# Designing a minibinder against a bacterial JAB domain-containing protein

Our target is a bacterial JAB domain-containing protein, or possibly one domain of it: MSAALILRHPFHEGARILIEPFVLLTLMDFRQTDPAAPESGGILLGYRRGMHLHVSMVTTPQPGDIQHRYGFRRQAHGHQKIALDLWKAERETMDYLGEWHTHPEAAPTPSPIDTGEWRKICAKKSESMMFLILGTRNVLWVGAGRRGELRGETADVPSGSGTE

We start from this 74-residue minibinder: DDDDDDERRRREEEIEDILSDIFQAVIDNYEETGDREALEAAKRQLLDMLRNLNGDAYASVLYFYFFKIARLLA

Predicted structure:
């Protein structure tokens, strides 16, 4: 049984970030543990409950996406189709929270390119955006962006069965 | 071709800013006046843009505003 990851929101005291076990398990399938494994990524979906952020679903690499060892770019309509289908299936209540990708290092941190892009994404938005990076040893960098400021921390992904 | 990549990124950022300004203005007007008709039109426009998006340029702006406007209309 996998456990959820719960963290404090970096900008709103008293608020939490919750990442469901299903999301964590899905991300772990894309770890860059093989030397040839490409960077993977997608978008984060779930709910905004006041200042709390609840990640309940993600999209994963789709046909047509561009994947390299050190780069991922969403190209395909598949991500938007999945997001819209889930939104409809959840009676139009699901929200877009941000994006995720993988890094080939054990304890991931955002690159300068990641930082620059994510600060721009959150610069003019009134709501916090989430950004996740999964490393190779089940370490997750969990970040949030607000008004052009990015803050994050690493966390160990709970290993529900002890298979790590 | 670093110069070409830099110029493309700059253009994409300009488009993101313009789209943000447009859709935020629609939201601001709705919050001030209650004009649901303009907000519904923006939602349809965003949906069409998402369905026709090639690549990932400015996609995050489209996702952000589509889902936000959908919540406001719910």
């Amino acid at each position: 049984m996998s456990a959820a990851l719960i963290l404090r929101h970096p900008f709103h005291e008293g608020a939490r970030i919750l990442i469901e076990p299903f999301v964590l398990l899905t991300l772990m399938d894309f770890r860059q543990t093989d030397p040839a494994a490409p960077e993977s990524g997608g978008i984060l979906l779930g709910y905004r409950r006041g200042m709390h952020l609840h990640v309940s679903m993600v999209t994963t690499p789709q046909p047509g996406d561009i994947q390299h060892r050190y780069g991922f770019r969403r190209q395909a309509h598949g991500h938007q189709k999945i997001a819209l289908d889930l939104w409809k299936a959840e009676r139009e209540t699901m929200d877009y929270l941000g994006e995720w990708h993988t890094h080939p290092e054990a304890a991931p941190t955002p690159s300068p390119i990641d930082t620059g892009e994510w600060r721009k994404i959150c610069a003019k938005k009134s709501e916090s955006m989430m950004f996740l990076i999964l490393g190779t040893r089940n370490v997750l960098w969990v970040g949030a962006g607000r008004r052009g400021e990015l803050r994050g921390e690493t966390a160990d992904v709970p290993s529900g069965s002890g298979t790590e | 071709d670093d110069d070409d990549d830099d110029e493309r990124r700059r253009r994409e950022e300009e488009i993101e800013d313009i789209l943000s300004d447009i859709f935020q203005a629609v939201i601001d007007n709705y919050e001030e006046t209650g004009d649901r008709e303009a907000l519904e039109a923006a939602k349809r426009q965003l949906l069409d843009m998402l369905r026709n998006l090639n690549g990932d340029a400015y996609a995050s702006v489209l996702y952000f505003y589509f889902f936000k406007i959908a919540r406001l209309l719910a």

Nothing here is measured experimentally; the structures and binding effects are all computational predictions.

## 1. Asp21Phe, Lys43Gln and Phe64Arg

For the binder substitutions Asp21Phe, Lys43Gln and Phe64Arg, predicted binding to the target is lower. Look at what we give up. Asp21 forms a salt bridge with target Lys124, Lys43 rests against target Trp87, and Phe64 sits among the target's Tyr96, Lys125, Glu127 and Met129. The variant cannot be placed reliably on the target, so we cannot say what the new side chains do. The starting design remains the current lead.

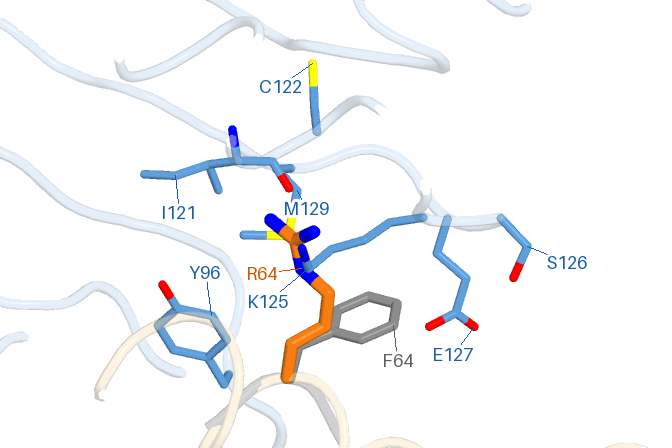
Phe64Arg, with the variant laid onto the earlier pose, showing the old side chain in gray, the new one in orange, and target residues including Tyr96, Lys125, Glu127 and Met129 in blue. Throughout, dashed lines are the polar contacts of just the one model drawn; a bond that most other predictions lack is treated as absent in the text.

## 2. Asn54Val, Gly55Ala and Asp56Gln

Note that Asn54Val, Gly55Ala and Asp56Gln are expected to leave the complex about as strong as before. We are in the loop between the binder's second and third helices. Positions 54 and 55 only graze the target, before and after. Gln56 still lies against target Arg74 but, being neutral, loses the salt bridge, and binder Lys43 leaves target Trp87. Apparently neither contact is decisive here. We keep the starting design.

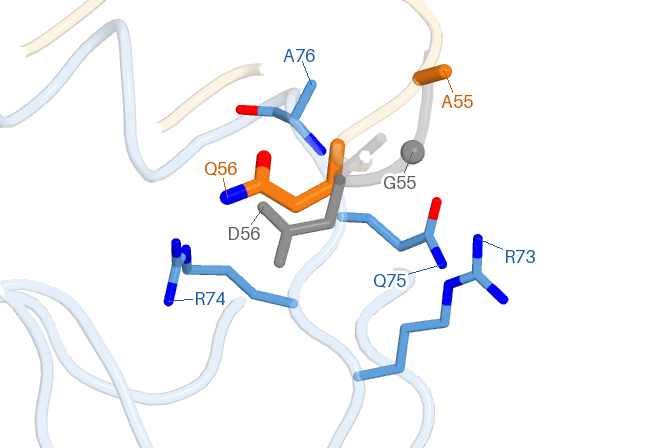
Asp56Gln and Gly55Ala, with target Arg73, Arg74, Gln75 and Ala76.

## 3. Phe64Tyr

In this model, Phe64Tyr appears to leave the binder better at binding the target. The ring, on helix 3, keeps its place among target Tyr96, Lys125, Glu127 and Met129, and it gains a hydrogen bond to the backbone of Glu127. Binder Lys68 loses its hydrogen bond to target Ser126, but the trade seems worthwhile, probably because tyrosine adds a polar anchor without sacrificing aromatic packing. This variant becomes the current lead.

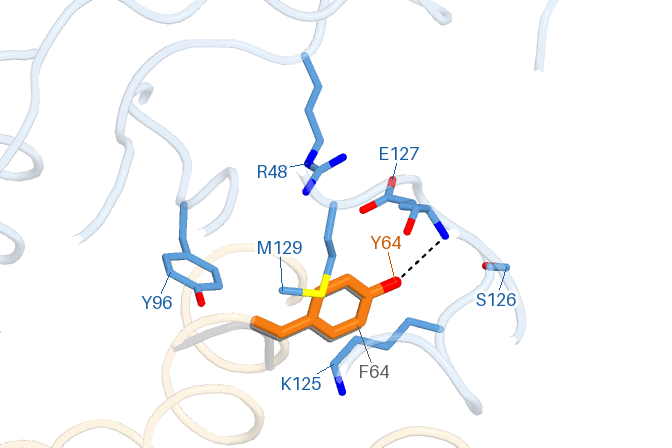
Phe64Tyr, with target residues including Tyr96, Lys125, Glu127 and Met129.

## 4. Glu13Ile, Asp17Asn and Lys68Asn

With Glu13Ile, Asp17Asn and Lys68Asn, the binder is predicted to bind less tightly. In the current lead, Glu13 on helix 1 pairs with target Lys120, Asp17 brushes target Lys124, and Lys68 lies against target Glu127. Each substitution removes a charge facing an opposite charge, which may explain the decline, although we have no dependable pose to check. We keep none of them.

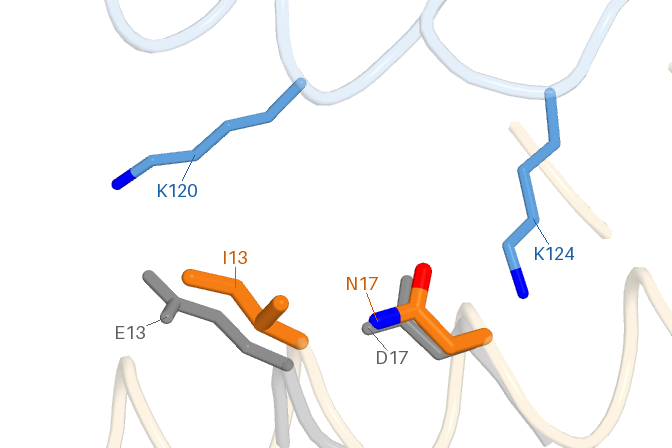
Glu13Ile and Asp17Asn, with target Lys120 and Lys124.

## 5. Leu47Tyr and Asp56Val

For Leu47Tyr with Asp56Val, computed binding is higher. On helix 2, Leu47 touches target Leu84, whereas the larger tyrosine also reaches Trp87 and Lys88. Val56 gives up the salt bridge to target Arg74. Around it, the backbones of binder Arg51 and Leu53 gain hydrogen bonds to target His77 and Gln80, respectively, while packing against target Ala76 and Ile121 is lost. The benefit could come from the broader ring, the resettled loop or both. We carry both substitutions forward.

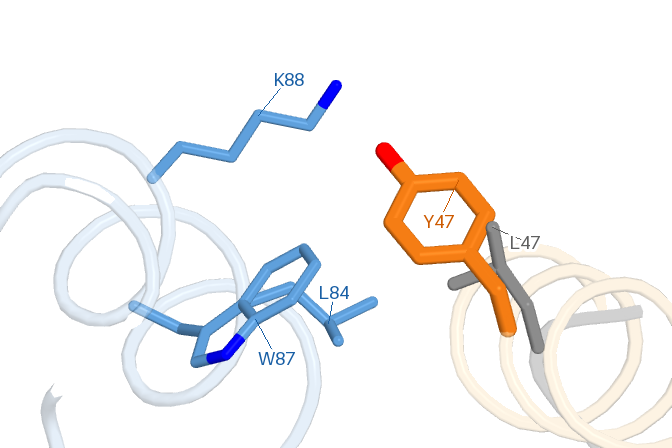
Leu47Tyr, with target Leu84, Trp87 and Lys88.

## 6. Arg9Tyr, Ser20Ala and Phe66Glu

Arg9Tyr, Ser20Ala and Phe66Glu are expected to weaken the complex greatly. No trustworthy pose emerges, so we reason from the current lead. Arg9 and Ser20 have little to do with the target, but Phe66 covers target Leu84 and Trp87. Putting a carboxylate against that hydrophobic surface is the likeliest cause, since it would have to shed water for little in return. The current lead stands.

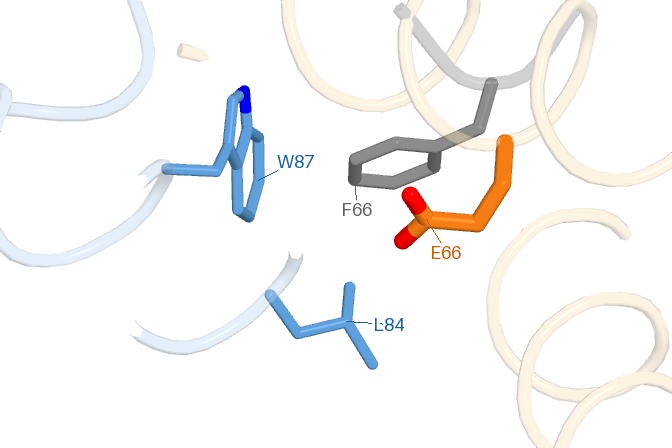
Phe66Glu, with target Leu84 and Trp87.

## 7. Ser20Asp, Arg51Gln and Lys68Arg

In this model, Ser20Asp, Arg51Gln and Lys68Arg appear to make the binder better at binding. Asp20 turns a glancing contact into packing against target Lys124 and a salt bridge with Lys125. Arg68 adds a salt bridge with target Glu127, and binder Tyr64 gains a hydrogen bond to the backbone of target Ser126. Gln51 lets go of target Leu84 but keeps its backbone hydrogen bond to His77. Better charge pairing along this target loop is a plausible explanation, and all three join the current lead.

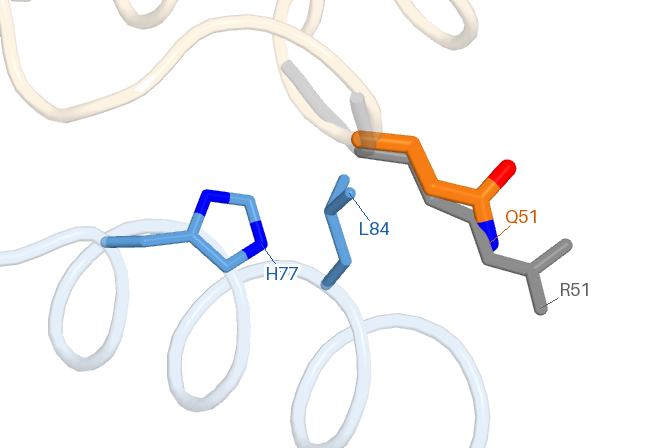
Arg51Gln, with target His77 and Leu84.

## 8. Glu13Tyr and Tyr64Ala

With Glu13Tyr and Tyr64Ala, the modelled binder holds the target far less tightly. Tyr13 still touches target Lys120 but cannot form the salt bridge. Ala64 stays against target Tyr96 and Lys125, yet loses the packing against Glu127 and Met129 and the hydrogen bonds to the target backbone. New contacts from binder Arg8 and Ser60 to target Arg73 and Arg74 do not compensate. The missing ring probably matters most, though this pair cannot prove it. We discard both.

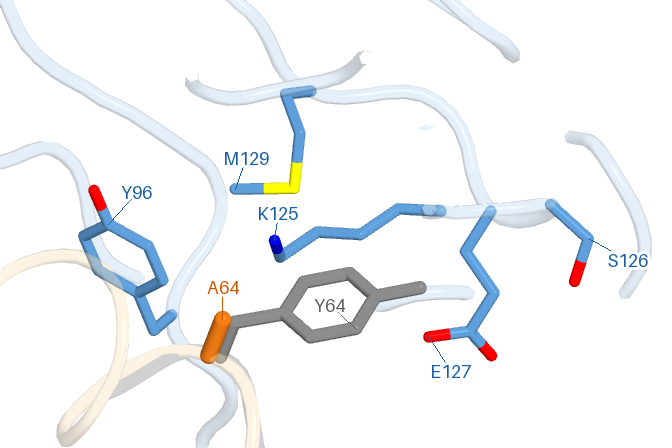
Tyr64Ala, with target Tyr96, Lys125, Ser126, Glu127 and Met129.

## 9. Leu50Tyr

For Leu50Tyr, predicted binding is much lower. Leu50, on helix 2, nestles against target Leu84 while its backbone hydrogen-bonds to Gln80. Tyrosine does neither and simply leans on Gln80. The effect spreads along the helix: binder Lys43 loses target Trp87, and binder Tyr47 loses its packing and hydrogen bond with target Lys88. That suggests the ring is too bulky for this spot and unseats the helix. We keep leucine.

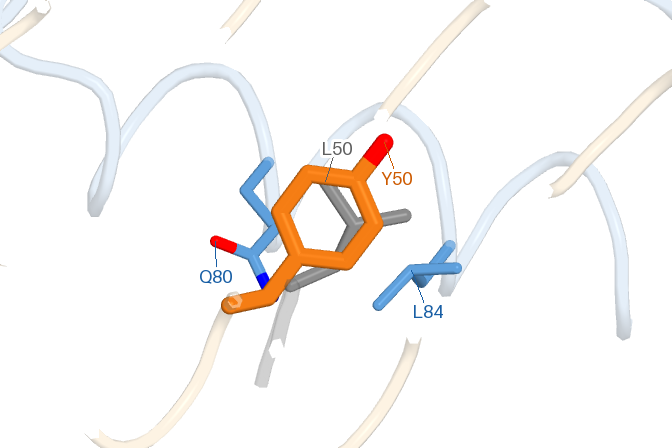
Leu50Tyr, with target Gln80 and Leu84.

## 10. Leu53Pro, Gly55Ser and Tyr63Phe

Note that Leu53Pro, Gly55Ser and Tyr63Phe are expected to strengthen the complex. In the loop, positions 53 and 55 give up their backbone hydrogen bonds to the target. Instead, Pro53 rests on target His77 and Ser55 hydrogen-bonds to target Gln80. Binder Val56 now packs against target Gln75 and His77, and binder Leu50 against target Gln80.

On helix 3, Phe63 loses tyrosine's hydrogen bond to the Gln80 backbone but stays among target Ile43, Gln80, Ala83 and Tyr96. Perhaps a stiffer, closer-fitting loop outweighs the lost bonds, but we cannot separate the contributions. All three go forward.

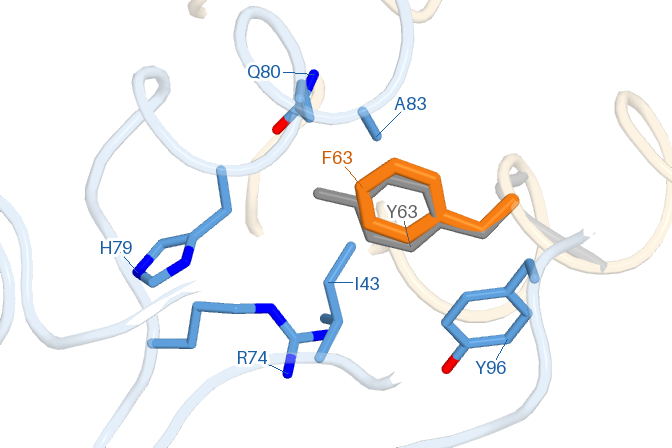
Tyr63Phe, with target residues including Ile43, Gln80, Ala83 and Tyr96.

## 11. Val61Glu, Tyr64His and Ala70Ile

In this model, Val61Glu, Tyr64His and Ala70Ile appear to leave the binder far worse at binding. Glu61 gains a salt bridge with target Lys125, and Ile70 touches target Trp87 as alanine does. But of all the tyrosine's target partners, His64 keeps only Lys125. Elsewhere, binder Lys43 loses target Trp87, binder Phe67 loses target Ala83, and binder Arg68 loses its salt bridge. A new charge pair apparently cannot pay for so much disruption. The current lead is unchanged.

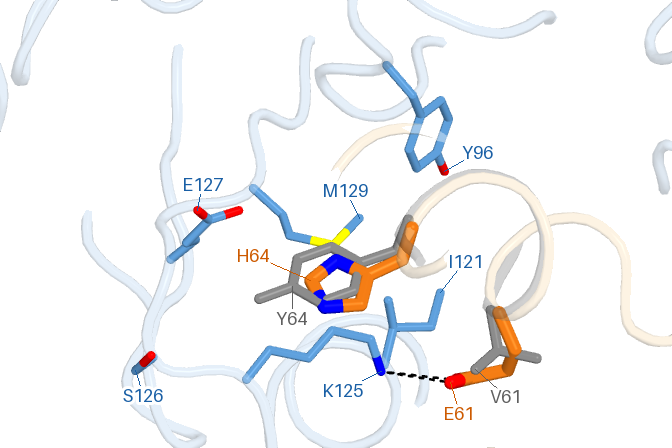
Tyr64His and Val61Glu, with target residues including Tyr96, Lys125, Glu127 and Met129.

## 12. Glu12Ser, Asp20Tyr and Phe67Leu

With Glu12Ser, Asp20Tyr and Phe67Leu, the binder is predicted to bind far less tightly. Glu12 has no lasting target contact, but Asp20 pairs with target Lys125, and Phe67 spans target Ala83, Trp87, Met94, Asp95 and Tyr96. Tyrosine removes the charge, and leucine may be too small to cover that patch. Both explanations are tentative because the variant's placement is uncertain. We set it aside.

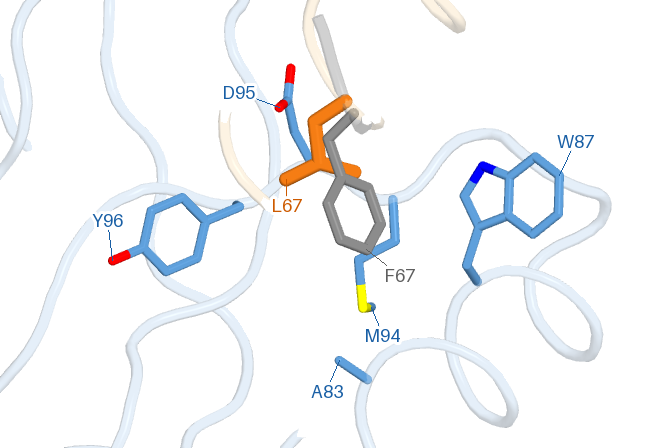
Phe67Leu, laid onto the earlier pose, with target Ala83, Trp87, Met94, Asp95 and Tyr96.

## 13. Glu14Arg, Gln45Glu and Asn52Asp

For Glu14Arg, Gln45Glu and Asn52Asp, computed binding is higher. Positions 14 and 45, on helices 1 and 2, make no consistent target contact in either form, and loop position 52 only skims target His77 and Gln80 before and after. The contacts do not explain this gain. The variant becomes the current lead.

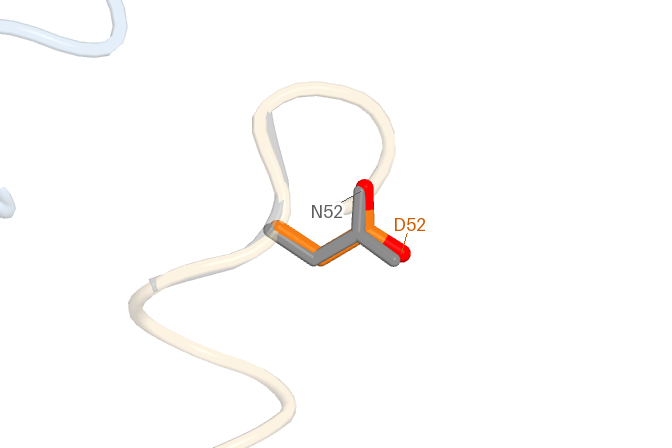
Asn52Asp, with no target residue close enough to be drawn.

## 14. Tyr47Phe

Tyr47Phe is expected to leave the strength of the complex essentially unchanged. Removing the hydroxyl removes the hydrogen bond to target Lys88, while the ring still lies against Leu84 and Lys88. We can infer that this bond adds little, perhaps because water serves the lysine about as well. The current lead keeps Tyr47.

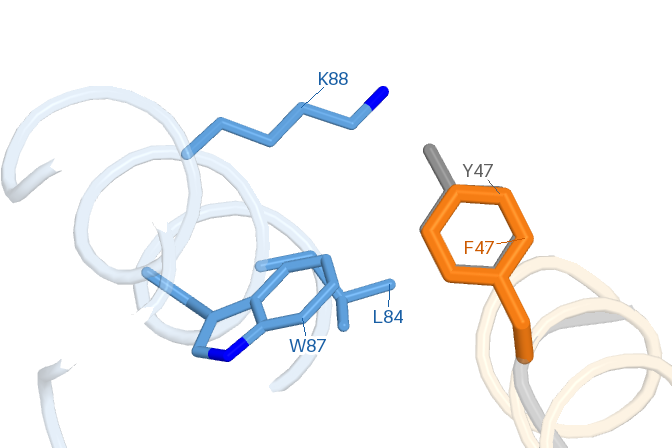
Tyr47Phe, with target Leu84, Trp87 and Lys88.

## 15. Glu13Phe, Tyr47Met and Arg71Lys

In this model, Glu13Phe, Tyr47Met and Arg71Lys appear to leave the binder worse at binding. Phe13 loses target Lys120 altogether. Met47 touches target Leu84 and Trp87 but no longer Lys88. Near the end of helix 3, Lys71 keeps arginine's salt bridge to target Asp95, drops the one to Glu127, and remains close to the positive Arg48. Binder Arg68 also loses its bridge to target Glu127, and binder Arg14 now sits near the like-charged target Lys120. Poorer charge pairing seems a reasonable explanation, and we adopt none of the three.

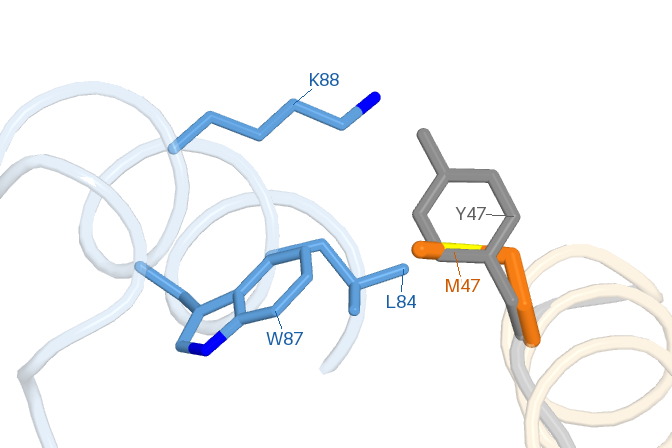
Tyr47Met, with target Leu84, Trp87 and Lys88.

## 16. Asp20Pro, Val56Leu and Ala70Pro

With Asp20Pro, Val56Leu and Ala70Pro, the modelled binder holds on much less tightly. In the current lead, Asp20 engages target Lys124 and Lys125, Val56 meets target Gln75 and His77, and Ala70 meets target Trp87. We have no reliable pose for the variant, but both prolines fall in helices. Proline lacks the backbone hydrogen that a helix uses for bonding, so distortion is a likely cause. We stay with the current lead.

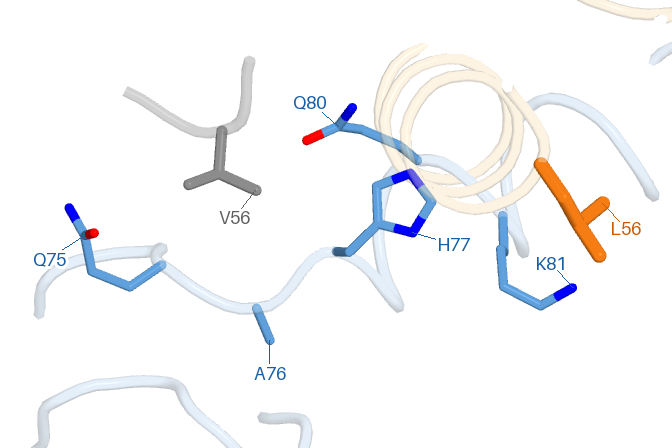
Val56Leu, laid onto the earlier pose, with target residues including Gln75, His77 and Gln80.

## 17. Asp17Glu, Asp20Trp and Phe67Ile

For Asp17Glu, Asp20Trp and Phe67Ile, predicted binding is much lower. Position 17, only lightly in touch with target Lys124, keeps its charge. The other substitutions echo variant 12, removing the acid that pairs with target Lys125 and the ring that reaches target Trp87 and Tyr96. Again the pose is uncertain, and because positions 20 and 67 change together both times, we cannot divide the blame. These substitutions are dropped.

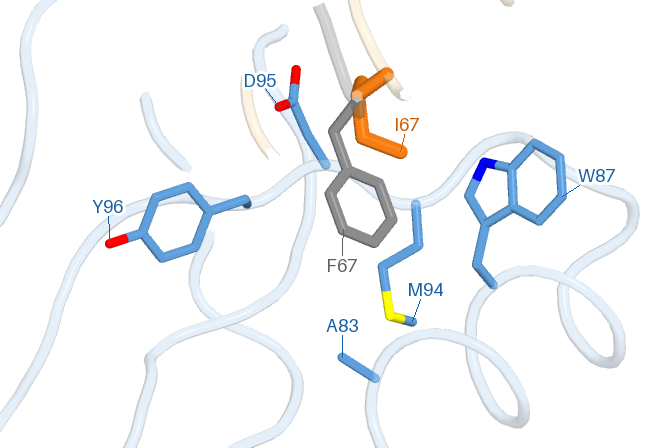
Phe67Ile, with target Ala83, Trp87, Met94, Asp95 and Tyr96.

## What this target wants from a binder

Our best design is variant 13, which has a confidently modelled interface and is predicted to bind far better than the start. It carries Glu14Arg, Ser20Asp, Gln45Glu, Leu47Tyr, Arg51Gln, Asn52Asp, Leu53Pro, Gly55Ser, Asp56Val, Tyr63Phe, Phe64Tyr and Lys68Arg.

Here is its sequence: DDDDDDERRRREERIEDILDDIFQAVIDNYEETGDREALEAAKRELYDMLQDPNSVAYASVLFYYFFRIARLLA

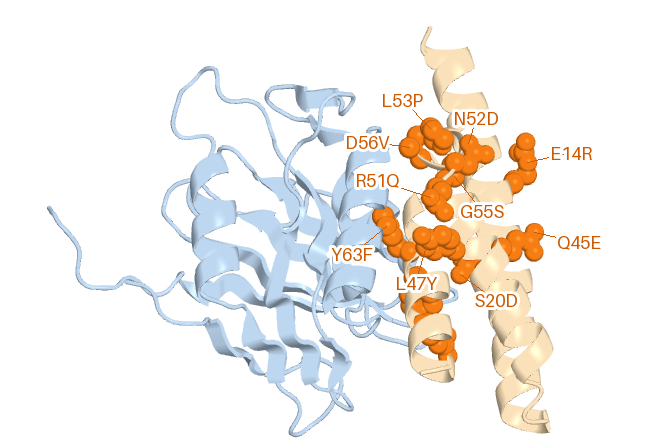
The whole final complex, with the target in pale blue, the binder in pale orange, and side chains that differ from the start as orange spheres.

The predictions favor an aromatic face on binder helix 3, where Phe63, Phe66 and Phe67 cover the target surface around Ala83, Leu84, Trp87 and Tyr96. At binder position 64 they favor tyrosine, which both packs and bonds to the target backbone, and is the only gain we can assign to a single substitution. On helix 2, they accept tyrosine or phenylalanine at 47 and prefer leucine to tyrosine at 50. The favored loop fits Pro53, Ser55 and Val56 against target Gln75, His77 and Gln80.

Around that core, the predictions favor complementary charges: acids at binder positions 13, 20 and 21 for target Lys120, Lys125 and Lys124, and arginines at binder positions 68 and 71 for the target's Glu127 and Asp95 patch.

The clearest thing to avoid is a bulky ring at binder position 50. With less certainty, because the substitutions come in groups, the predictions also argue against replacing the ring at 64 with alanine, histidine or arginine, placing an acid at 66, using an aliphatic residue at 67, removing the paired acids from helix 1, and putting proline inside the helices.